Fitting an antibody to a HicB family antitoxin

A surface that sets greasy side chains beside acidic ones poses a chemical problem: a binder must cover the hydrophobic groups without stranding a carboxylate away from water or a partner. The site on this type II toxin-antitoxin system HicB family antitoxin, from Bacillota, is such a surface, built from strand, helix and loop.

The target sequence is: MKTLNDYMKMAYRMEIVEDKEEGGYVVSYPDLPGCITCGETIEAAVANAVDAKKAWIEAALEEEIEIHEPDNLEEDSGPFKLRIPRSLHR

The starting antibody Fv is: VH: EVKLVESGGGLVQPGGSLKLSCATSGFTFRDFNMYWVRQNSEKRLEWVAFILRIGNITFYADIVKGRFTISRDNAKNTLYLQMSRLKSEDTAMYYCTRESETKLGPHISRGYLEDWGQGTLVTVSA VL: DIQMTQTTSSLSASLGDRVTISCRASQDIYKYLNWYQQKPDGTVKLLIFYASRLHSGVPSRFSGSGSGTDYSLTISNLEQEDIATYFCQQAYNQELTFGGGTKLEIL

A model of the two together, with the target as the first chain:
Amino acid sequence: MKTLNDYMKMAYRMEIVEDKEEGGYVVSYPDLPGCITCGETIEAAVANAVDAKKAWIEAALEEEIEIHEPDNLEEDSGPFKLRIPRSLHR
Amino acid sequence: EVKLVESGGGLVQPGGSLKLSCATSGFTFRDFNMYWVRQNSEKRLEWVAFILRIGNITFYADIVKGRFTISRDNAKNTLYLQMSRLKSEDTAMYYCTRESETKLGPHISRGYLEDWGQGTLVTVSA
Amino acid sequence: DIQMTQTTSSLSASLGDRVTISCRASQDIYKYLNWYQQKPDGTVKLLIFYASRLHSGVPSRFSGSGSGTDYSLTISNLEQEDIATYFCQQAYNQELTFGGGTKLEIL
Repeated sequence: MKTLNDYMKMAYRMEIVEDKEEGGYVVSYPDLPGCITCGETIEAAVANAVDAKKAWIEAALEEEIEIHEPDNLEEDSGPFKLRIPRSLHR
Repeated sequence: EVKLVESGGGLVQPGGSLKLSCATSGFTFRDFNMYWVRQNSEKRLEWVAFILRIGNITFYADIVKGRFTISRDNAKNTLYLQMSRLKSEDTAMYYCTRESETKLGPHISRGYLEDWGQGTLVTVSA
Repeated sequence: DIQMTQTTSSLSASLGDRVTISCRASQDIYKYLNWYQQKPDGTVKLLIFYASRLHSGVPSRFSGSGSGTDYSLTISNLEQEDIATYFCQQAYNQELTFGGGTKLEIL
């Protein structure tokens, strides 16, 4: 049985999107359904995202909900994946 | 008793605008994430929009993005949906829904819709 | 997006029967699957969440099961009040999607 600390060490991908119209940043975890937050700066948004991840996993463990582990795929599994774009996908 | 009462529906021309309201009572509104879901004449249910309880994070179905704006007034315990550039495809019964309370924190959503209002009908016809 | 399919659009049964309504997702949704009941008057109620957990106040004759892409709702000992349309809905991502619904009629 994995613990909160075990999951917090796993490499869950963050997606960060700038909201240029209202300002600030929205952060989500694709592999943690519904785990999403924001902040006025990237630093604040990421800090809030770490807190949100912890809260998500704590609740899932308490409710005995399956926690999806992050995809552990090989880096160069396809011919078109050479670089991560500077902007995030959504 | 949890109550969600939608209003503001009606008949509108294509390209028109309409603002829906959802008056809530029986719970601490500011603590809950809220959704709009619609049901078309073929009885298909479609998610429309989502707003976190803090009000700064919103998501929209692709088919309404840029035309609809979800908002909330926590002081008035009211959820809103501003609809613009309406199309015939937007004809539907619009439901205000409340996500169940969770221990996941203020920035988390589980996407299960515990309470639904009675709906308000929007008809877009030429 | 994740497509939810209820291949049976209409189902007829008798009082006291046991019926099963199926729902298939276009991808694994890890039990993030909910069931809703819509009565003929249009009222909608949550029945089952997380594939198999009974929502508070829902009669125990309702049950849910499944994993991966295949899910089902079972109604035992049908009663007149069970006349309704039943929808599945995935909550694996923010783009919530619903099945087309299964209308239950009692003969």

All structures and effects described here are computed, not measured. Numbering runs sequentially along each chain rather than by an antibody scheme. Antibody residues are marked heavy or light, and unmarked residues are the target's. Each mutant is made from the running best, initially the starting Fv.

The first mutant is light Y30N/R53A. Light Y30, in CDR-L1, rests against H68, and light R53, in CDR-L2, hydrogen bonds to the backbone of E63 and E64. Upon these swaps, the complex is predicted to form far less readily. No reliable pose emerges. Losing a ring and a long hydrogen-bond donor probably loosens the light chain's hold, though their shares cannot be separated.

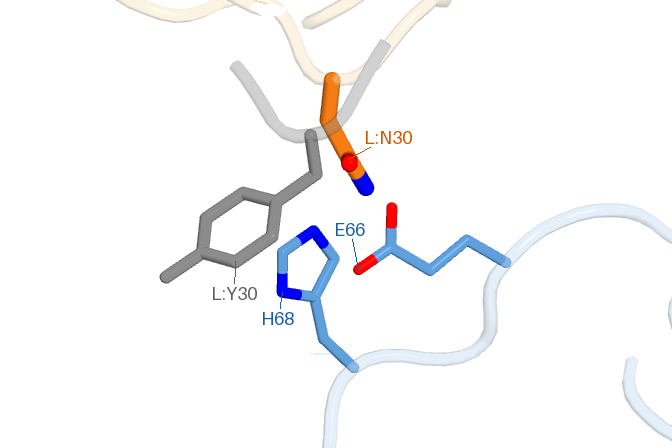
Light Y30N near E66 and H68, with the old side chain gray, the new one orange and the target's residues blue. These views use one predicted model apiece and draw its polar contacts as dashes; some don't hold up in repeat predictions, and the text doesn't count them.

Heavy I108M with light Y50N alters a CDR-H3 residue lying against C35 and W56, and a CDR-L2 tyrosine that covers I65 and hydrogen bonds to the E66 backbone. Next to the running best, this mutant is predicted to bind worse. Its placement is uncertain. Methionine is floppier than isoleucine and asparagine lacks a ring, so either could weaken hydrophobic packing.

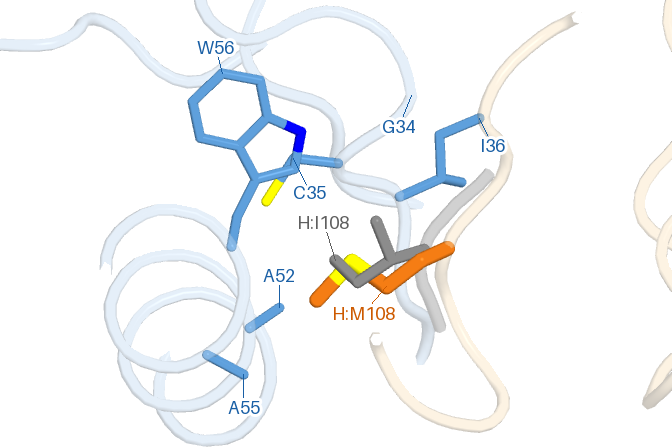
Heavy I108M among G34, C35, I36, A52, A55 and W56.

Heavy G55R comes with light Y32F/Y92W. Heavy G55, in CDR-H2, has no lasting contact. Both tyrosines touch P33, and light Y32 also meets I65 and hydrogen bonds to the E66 backbone. The model expects binding to rise, and this mutant becomes the running best. Heavy R55 reaches C38, light F32 gives up the hydrogen bond but adds W56, and light W92, in CDR-L3, spans D31, P33 and H68. The wider coverage plausibly outweighs heavy I57 losing touch with I36.

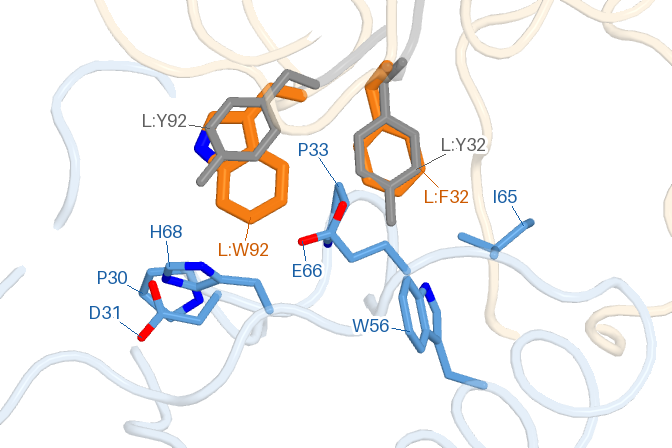
Light Y32F/Y92W with P30, D31, P33, W56, I65, E66 and H68.

In heavy T58D/L104I with light Y50F, heavy T58 only grazes H89 and R90, heavy L104 leans on A59, and light Y50 holds I65 and E66. This mutant is probably looser than the running best in the model, which cannot place it with confidence. Phenylalanine lacks the hydroxyl that can bond to E66, a possible cause, although the added charge or altered branching may contribute.

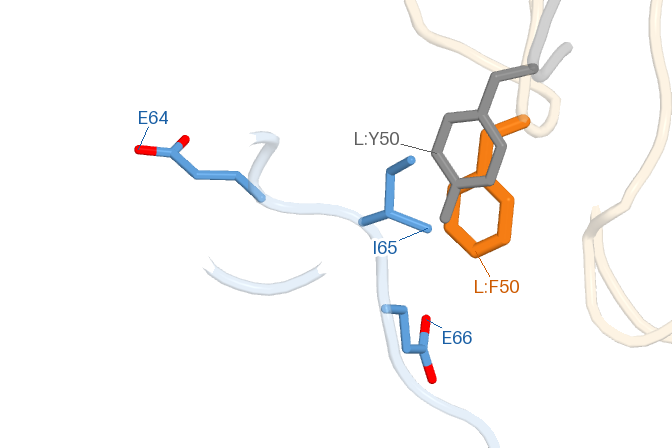
Light Y50F beside E64, I65 and E66.

Heavy I57D with light E95N changes a CDR-H2 isoleucine lying on C38 and a CDR-L3 glutamate without a stable contact. Upon these swaps, the modelled complex forms much less readily. No dependable structure results. The aspartate is the likelier culprit, since burying a charge against a nonpolar strand is costly.

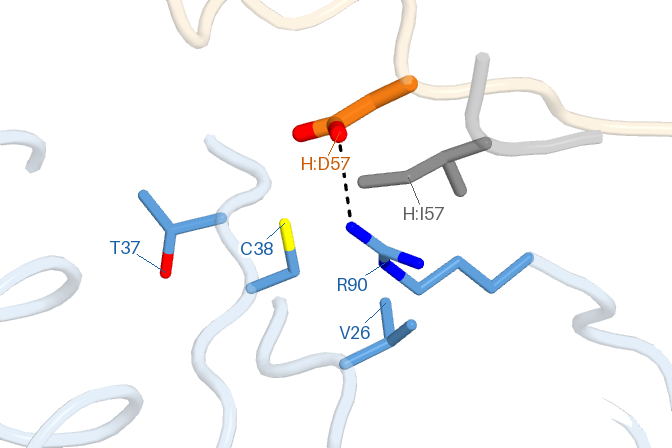
Heavy I57D near V26, T37, C38 and R90.

Heavy T58Q/K103R replaces two marginal residues, the threonine near H89 and R90 and a CDR-H3 lysine now just brushing E62. Next to the running best, this mutant is expected to bind about equally well, and it is not kept. Heavy R103 forms a salt bridge with E62, heavy R55 gains one with E40, and heavy Q58 skims E21 and E22, while light W92 loses D31. Exposed ion pairs may gain little over their interactions with water.

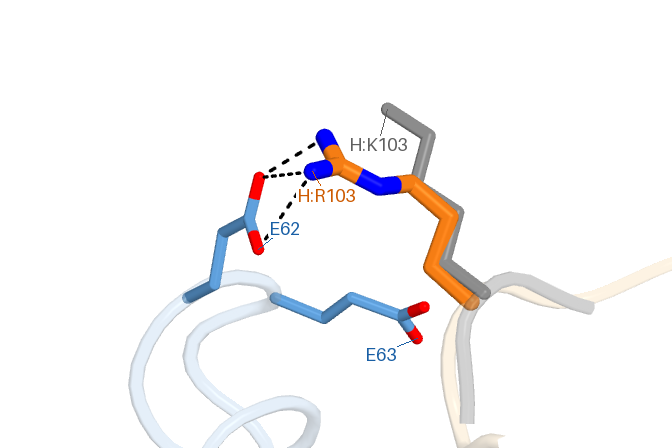
Heavy K103R with E62 and E63.

Heavy G105S/G111R puts side chains on two CDR-H3 glycines, neither in regular contact with the target. The model expects binding to rise sharply, making this the running best. Heavy R111 lies against P33, heavy S105 grazes A55, and heavy I108 trades C35 for A55, while light Q94 leaves I36. Replacing glycines may stiffen the loop, and arginine suits an acidic target, but neither swap is tested alone.

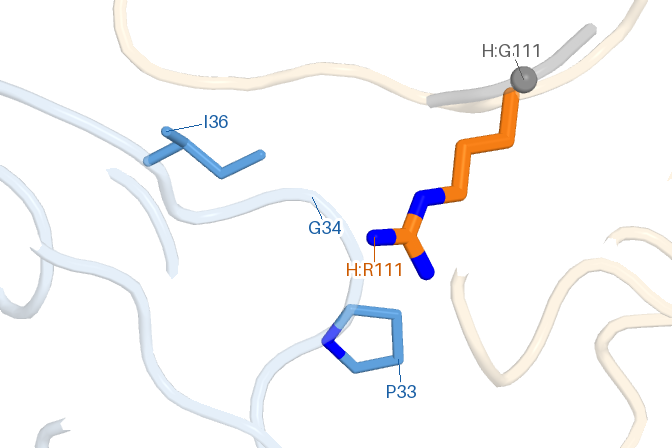
Heavy G111R beside P33, G34 and I36.

Heavy I54K with light Y50R replaces a CDR-H2 isoleucine at the edge of T37 and the tyrosine on I65 and E66. The prediction flags this mutant as probably far looser than the running best. Light R50 keeps the tyrosine's contacts and light K31 gains a salt bridge with E66, but heavy K54 finds no partner, heavy L52 loses I36 and light F32 loses I65. Added positive charge apparently cannot repay lost hydrophobic packing.

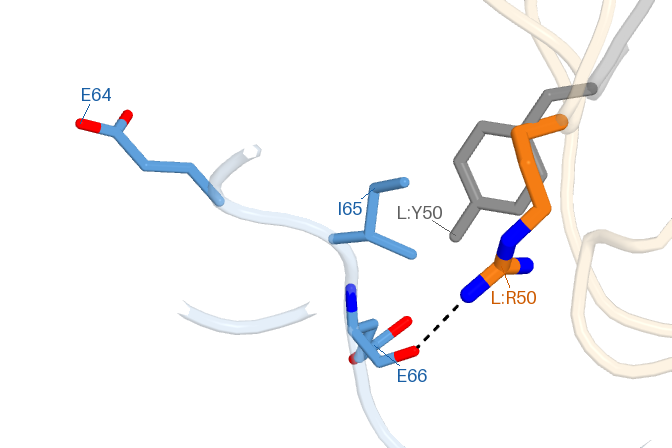
Light Y50R beside E64, I65 and E66.

In heavy L104M/S109H with light Y30I, the old residues touch A59, G34 and H68 respectively, with heavy S109 also bonding to G34 backbone to backbone. Upon these swaps, the complex is predicted to form far less readily. No pose is trustworthy. A ring may fit poorly beside G34, or H68 may miss its aromatic partner.

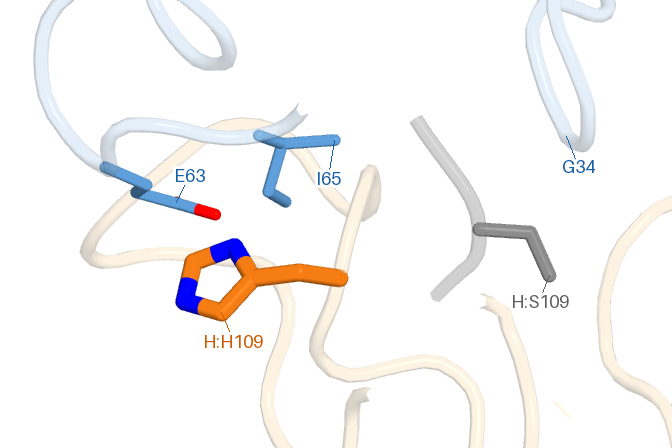
Heavy S109H, laid onto the earlier design's pose, with G34, E63 and I65.

Heavy R110M with light E95W swaps a CDR-H3 arginine that pairs with E63 and lies on I65, along with the unengaged glutamate. Next to the running best, the mutant is computed to bind much worse. Heavy M110 holds no persistent contact, and light W95 only brushes S87. The lost salt bridge is the likeliest reason, although the bulky tryptophan cannot be excluded.

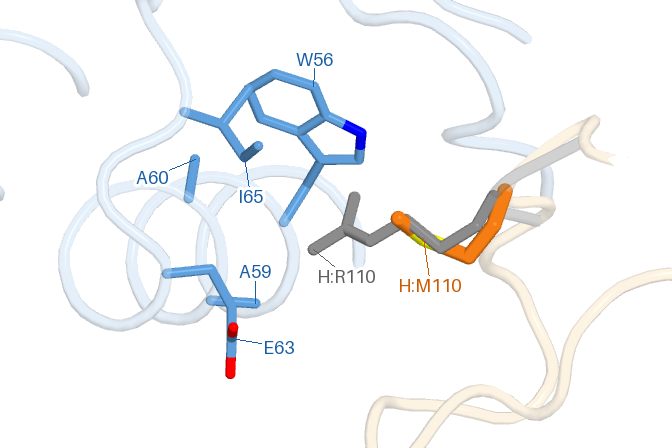
Heavy R110M near W56, A59, A60, E63 and I65.

Heavy I57L/S109R/R111F changes the residues on V26 and C38, on G34, and on P33, respectively. The model expects binding to fall steeply. Heavy L57 keeps V26 but loses C38, heavy R109 preserves the backbone bond, and heavy F111 meets G34 instead of P33. The lost contacts suggest that shape matters here and that hydrophobicity alone is insufficient.

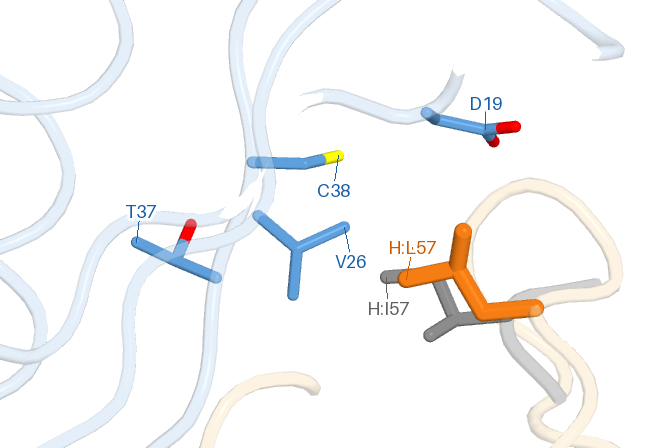
Heavy I57L with D19, V26, T37 and C38.

Heavy P106K/S109Q replaces a CDR-H3 proline that makes no sustained contact and the serine bonded to G34. The prediction flags this mutant as probably tighter, and it becomes the running best. Heavy K106 remains unengaged, heavy Q109 keeps the serine's contacts, and heavy I54 settles onto T37. These contacts hardly explain the gain; loop shape or long-range attraction to the acidic target may contribute.

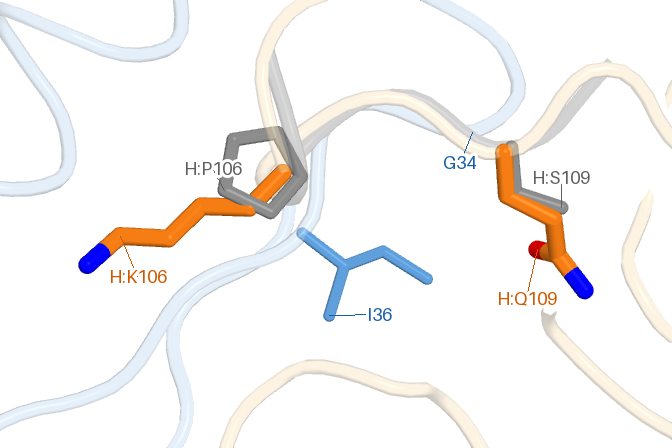
Heavy P106K/S109Q near G34 and I36.

Heavy L52M/F59Y with light F32T alters two CDR-H2 residues on I36 and the ring that touches P33, W56 and I65. Upon these swaps, the modelled complex forms far less readily. Its geometry is unresolved. Threonine is probably too small to span that patch, and the packing around I36 may suffer too.

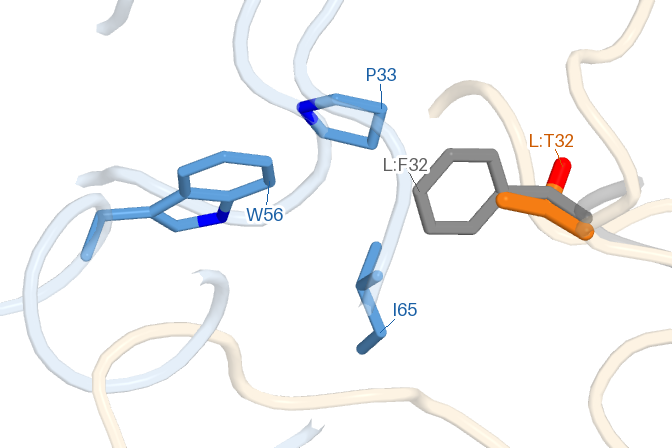
Light F32T, laid onto the earlier design's pose, with P33, W56 and I65.

Heavy R55Y/F59Y with light R53Y puts tyrosine at three positions. Heavy R55 now lies on C38 and pairs with E40, heavy F59 covers I36, and light R53 bonds to the E63 and E64 backbone. Next to the running best, predicted binding is far worse. The model finds no convincing arrangement. Removing two arginines from beside acidic residues is a plausible cause.

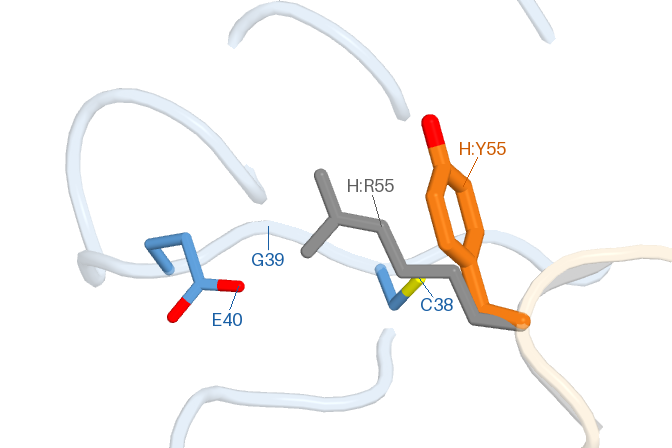
Heavy R55Y, laid onto the earlier design's pose, with C38, G39 and E40.

Light F32Y/N93Q restores the original tyrosine at the patch of P33, W56 and I65, and lengthens a CDR-L3 residue with no firm contact. The model expects binding to hold, and the running best stands. Light Y32 touches only P33, light Q93 stays free, and heavy I108 loses A55. Either ring seems acceptable, hinting that the earlier gain owed more to heavy G55R or light Y92W than to light Y32F.

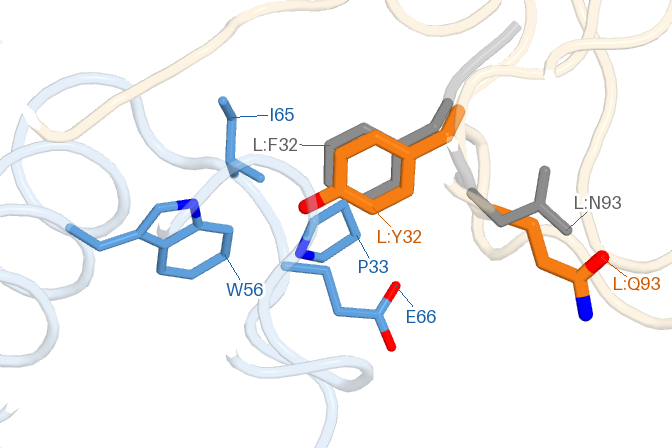
Light F32Y/N93Q near P33, W56, I65 and E66.

Heavy R55G with light Y50K replaces the arginine on C38 and E40 and the tyrosine on I65 and E66. The prediction flags this mutant as probably much looser than the running best. No credible pose is found. Glycine can supply neither the packing nor the salt bridge, and lysine lacks the tyrosine's flat face, so both chains may lose purchase.

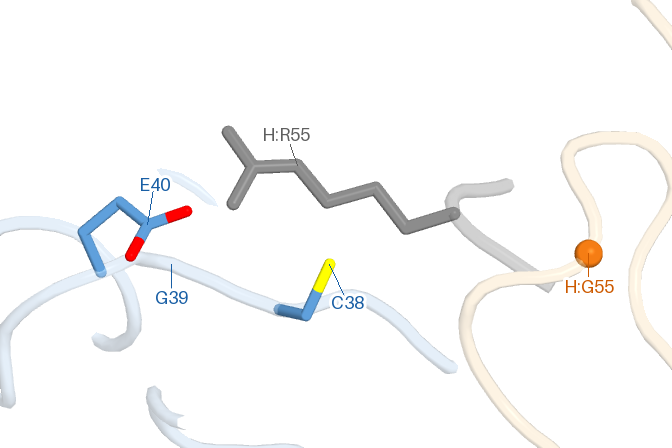
Heavy R55G, laid onto the earlier design's pose, with C38, G39 and E40.

Light F32L/R53D changes the ring on P33, W56 and I65 and the arginine bonded to the E63 and E64 backbone. Upon these swaps, the complex is expected to form far less readily. Its structure remains uncertain. Aspartate cannot donate those hydrogen bonds and probably repels the glutamates, while leucine may cover the patch less fully.

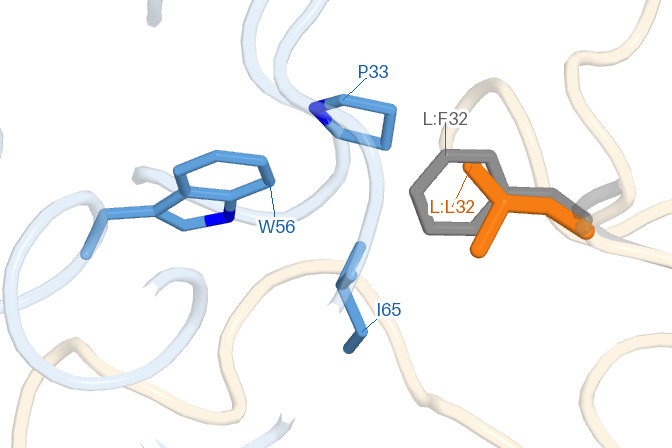
Light F32L, laid onto the earlier design's pose, with P33, W56 and I65.

Heavy L52F/L104M swaps one leucine on I36 and another now just skimming A59 and E63. Next to the running best, this mutant is predicted to bind worse. Heavy M104 settles on A59, but heavy F52 scarcely reaches I36. Heavy I57 and heavy Q109 pick up I36, while heavy I54 loses T37 and C38 and heavy H107 loses its packing on T37. The larger ring may disturb the fit along the strand.

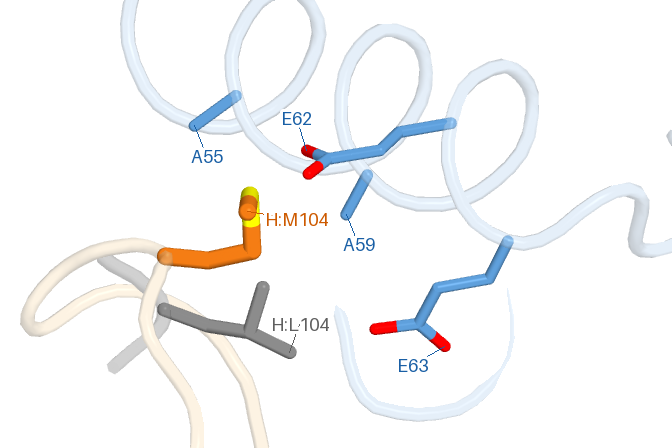
Heavy L104M near A55, A59, E62 and E63.

The best design overall carries heavy G55R/G105S/P106K/S109Q/G111R and light Y32F/Y92W. Its interface is modelled with confidence, and it is predicted to bind far better than the starting Fv.

Its sequence is: VH: EVKLVESGGGLVQPGGSLKLSCATSGFTFRDFNMYWVRQNSEKRLEWVAFILRIRNITFYADIVKGRFTISRDNAKNTLYLQMSRLKSEDTAMYYCTRESETKLSKHIQRRYLEDWGQGTLVTVSA VL: DIQMTQTTSSLSASLGDRVTISCRASQDIYKFLNWYQQKPDGTVKLLIFYASRLHSGVPSRFSGSGSGTDYSLTISNLEQEDIATYFCQQAWNQELTFGGGTKLEIL

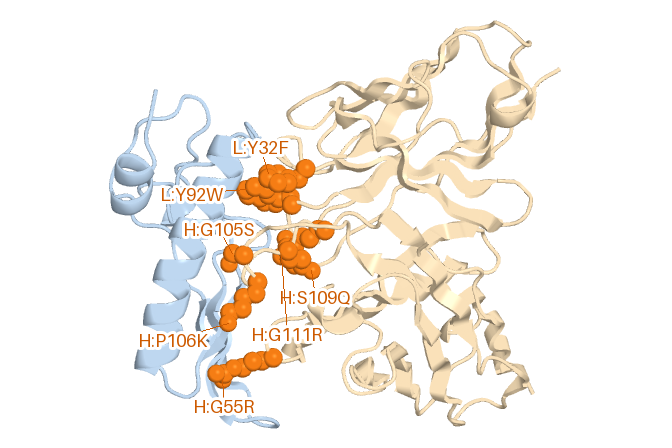
The whole final complex, with the target pale blue, the antibody pale orange and the side chains that differ from the start as orange spheres.

The predictions favor closely fitted hydrophobic packing bordered by well-placed arginines, with the caution that every swap is tested in company. Against V26, I36, T37 and C38, they favor nonpolar heavy L52, I54, I57 and F59. In CDR-H3, heavy H107 and Q109 make backbone hydrogen bonds to I36 and G34, heavy I108 covers A55 and W56, and side chains are favored over the glycine pair at heavy 105 and 111. The light chain is best served by aromatic rings: tyrosine at 30 for H68, phenylalanine or tyrosine at 32 and tryptophan at 92 around P33, and tyrosine at 50 for I65 and the E66 backbone.

Arginine is favored at heavy 55 for E40, heavy 110 for E63, heavy 111 against P33, and light 53 for the E63 and E64 backbone. The predictions count against removing these arginines, giving up the light-chain rings, putting charge in place of the strand-facing isoleucines, or bringing a carboxylate near the target's glutamates. They also offer little reason to seek extra salt bridges at the expense of packing.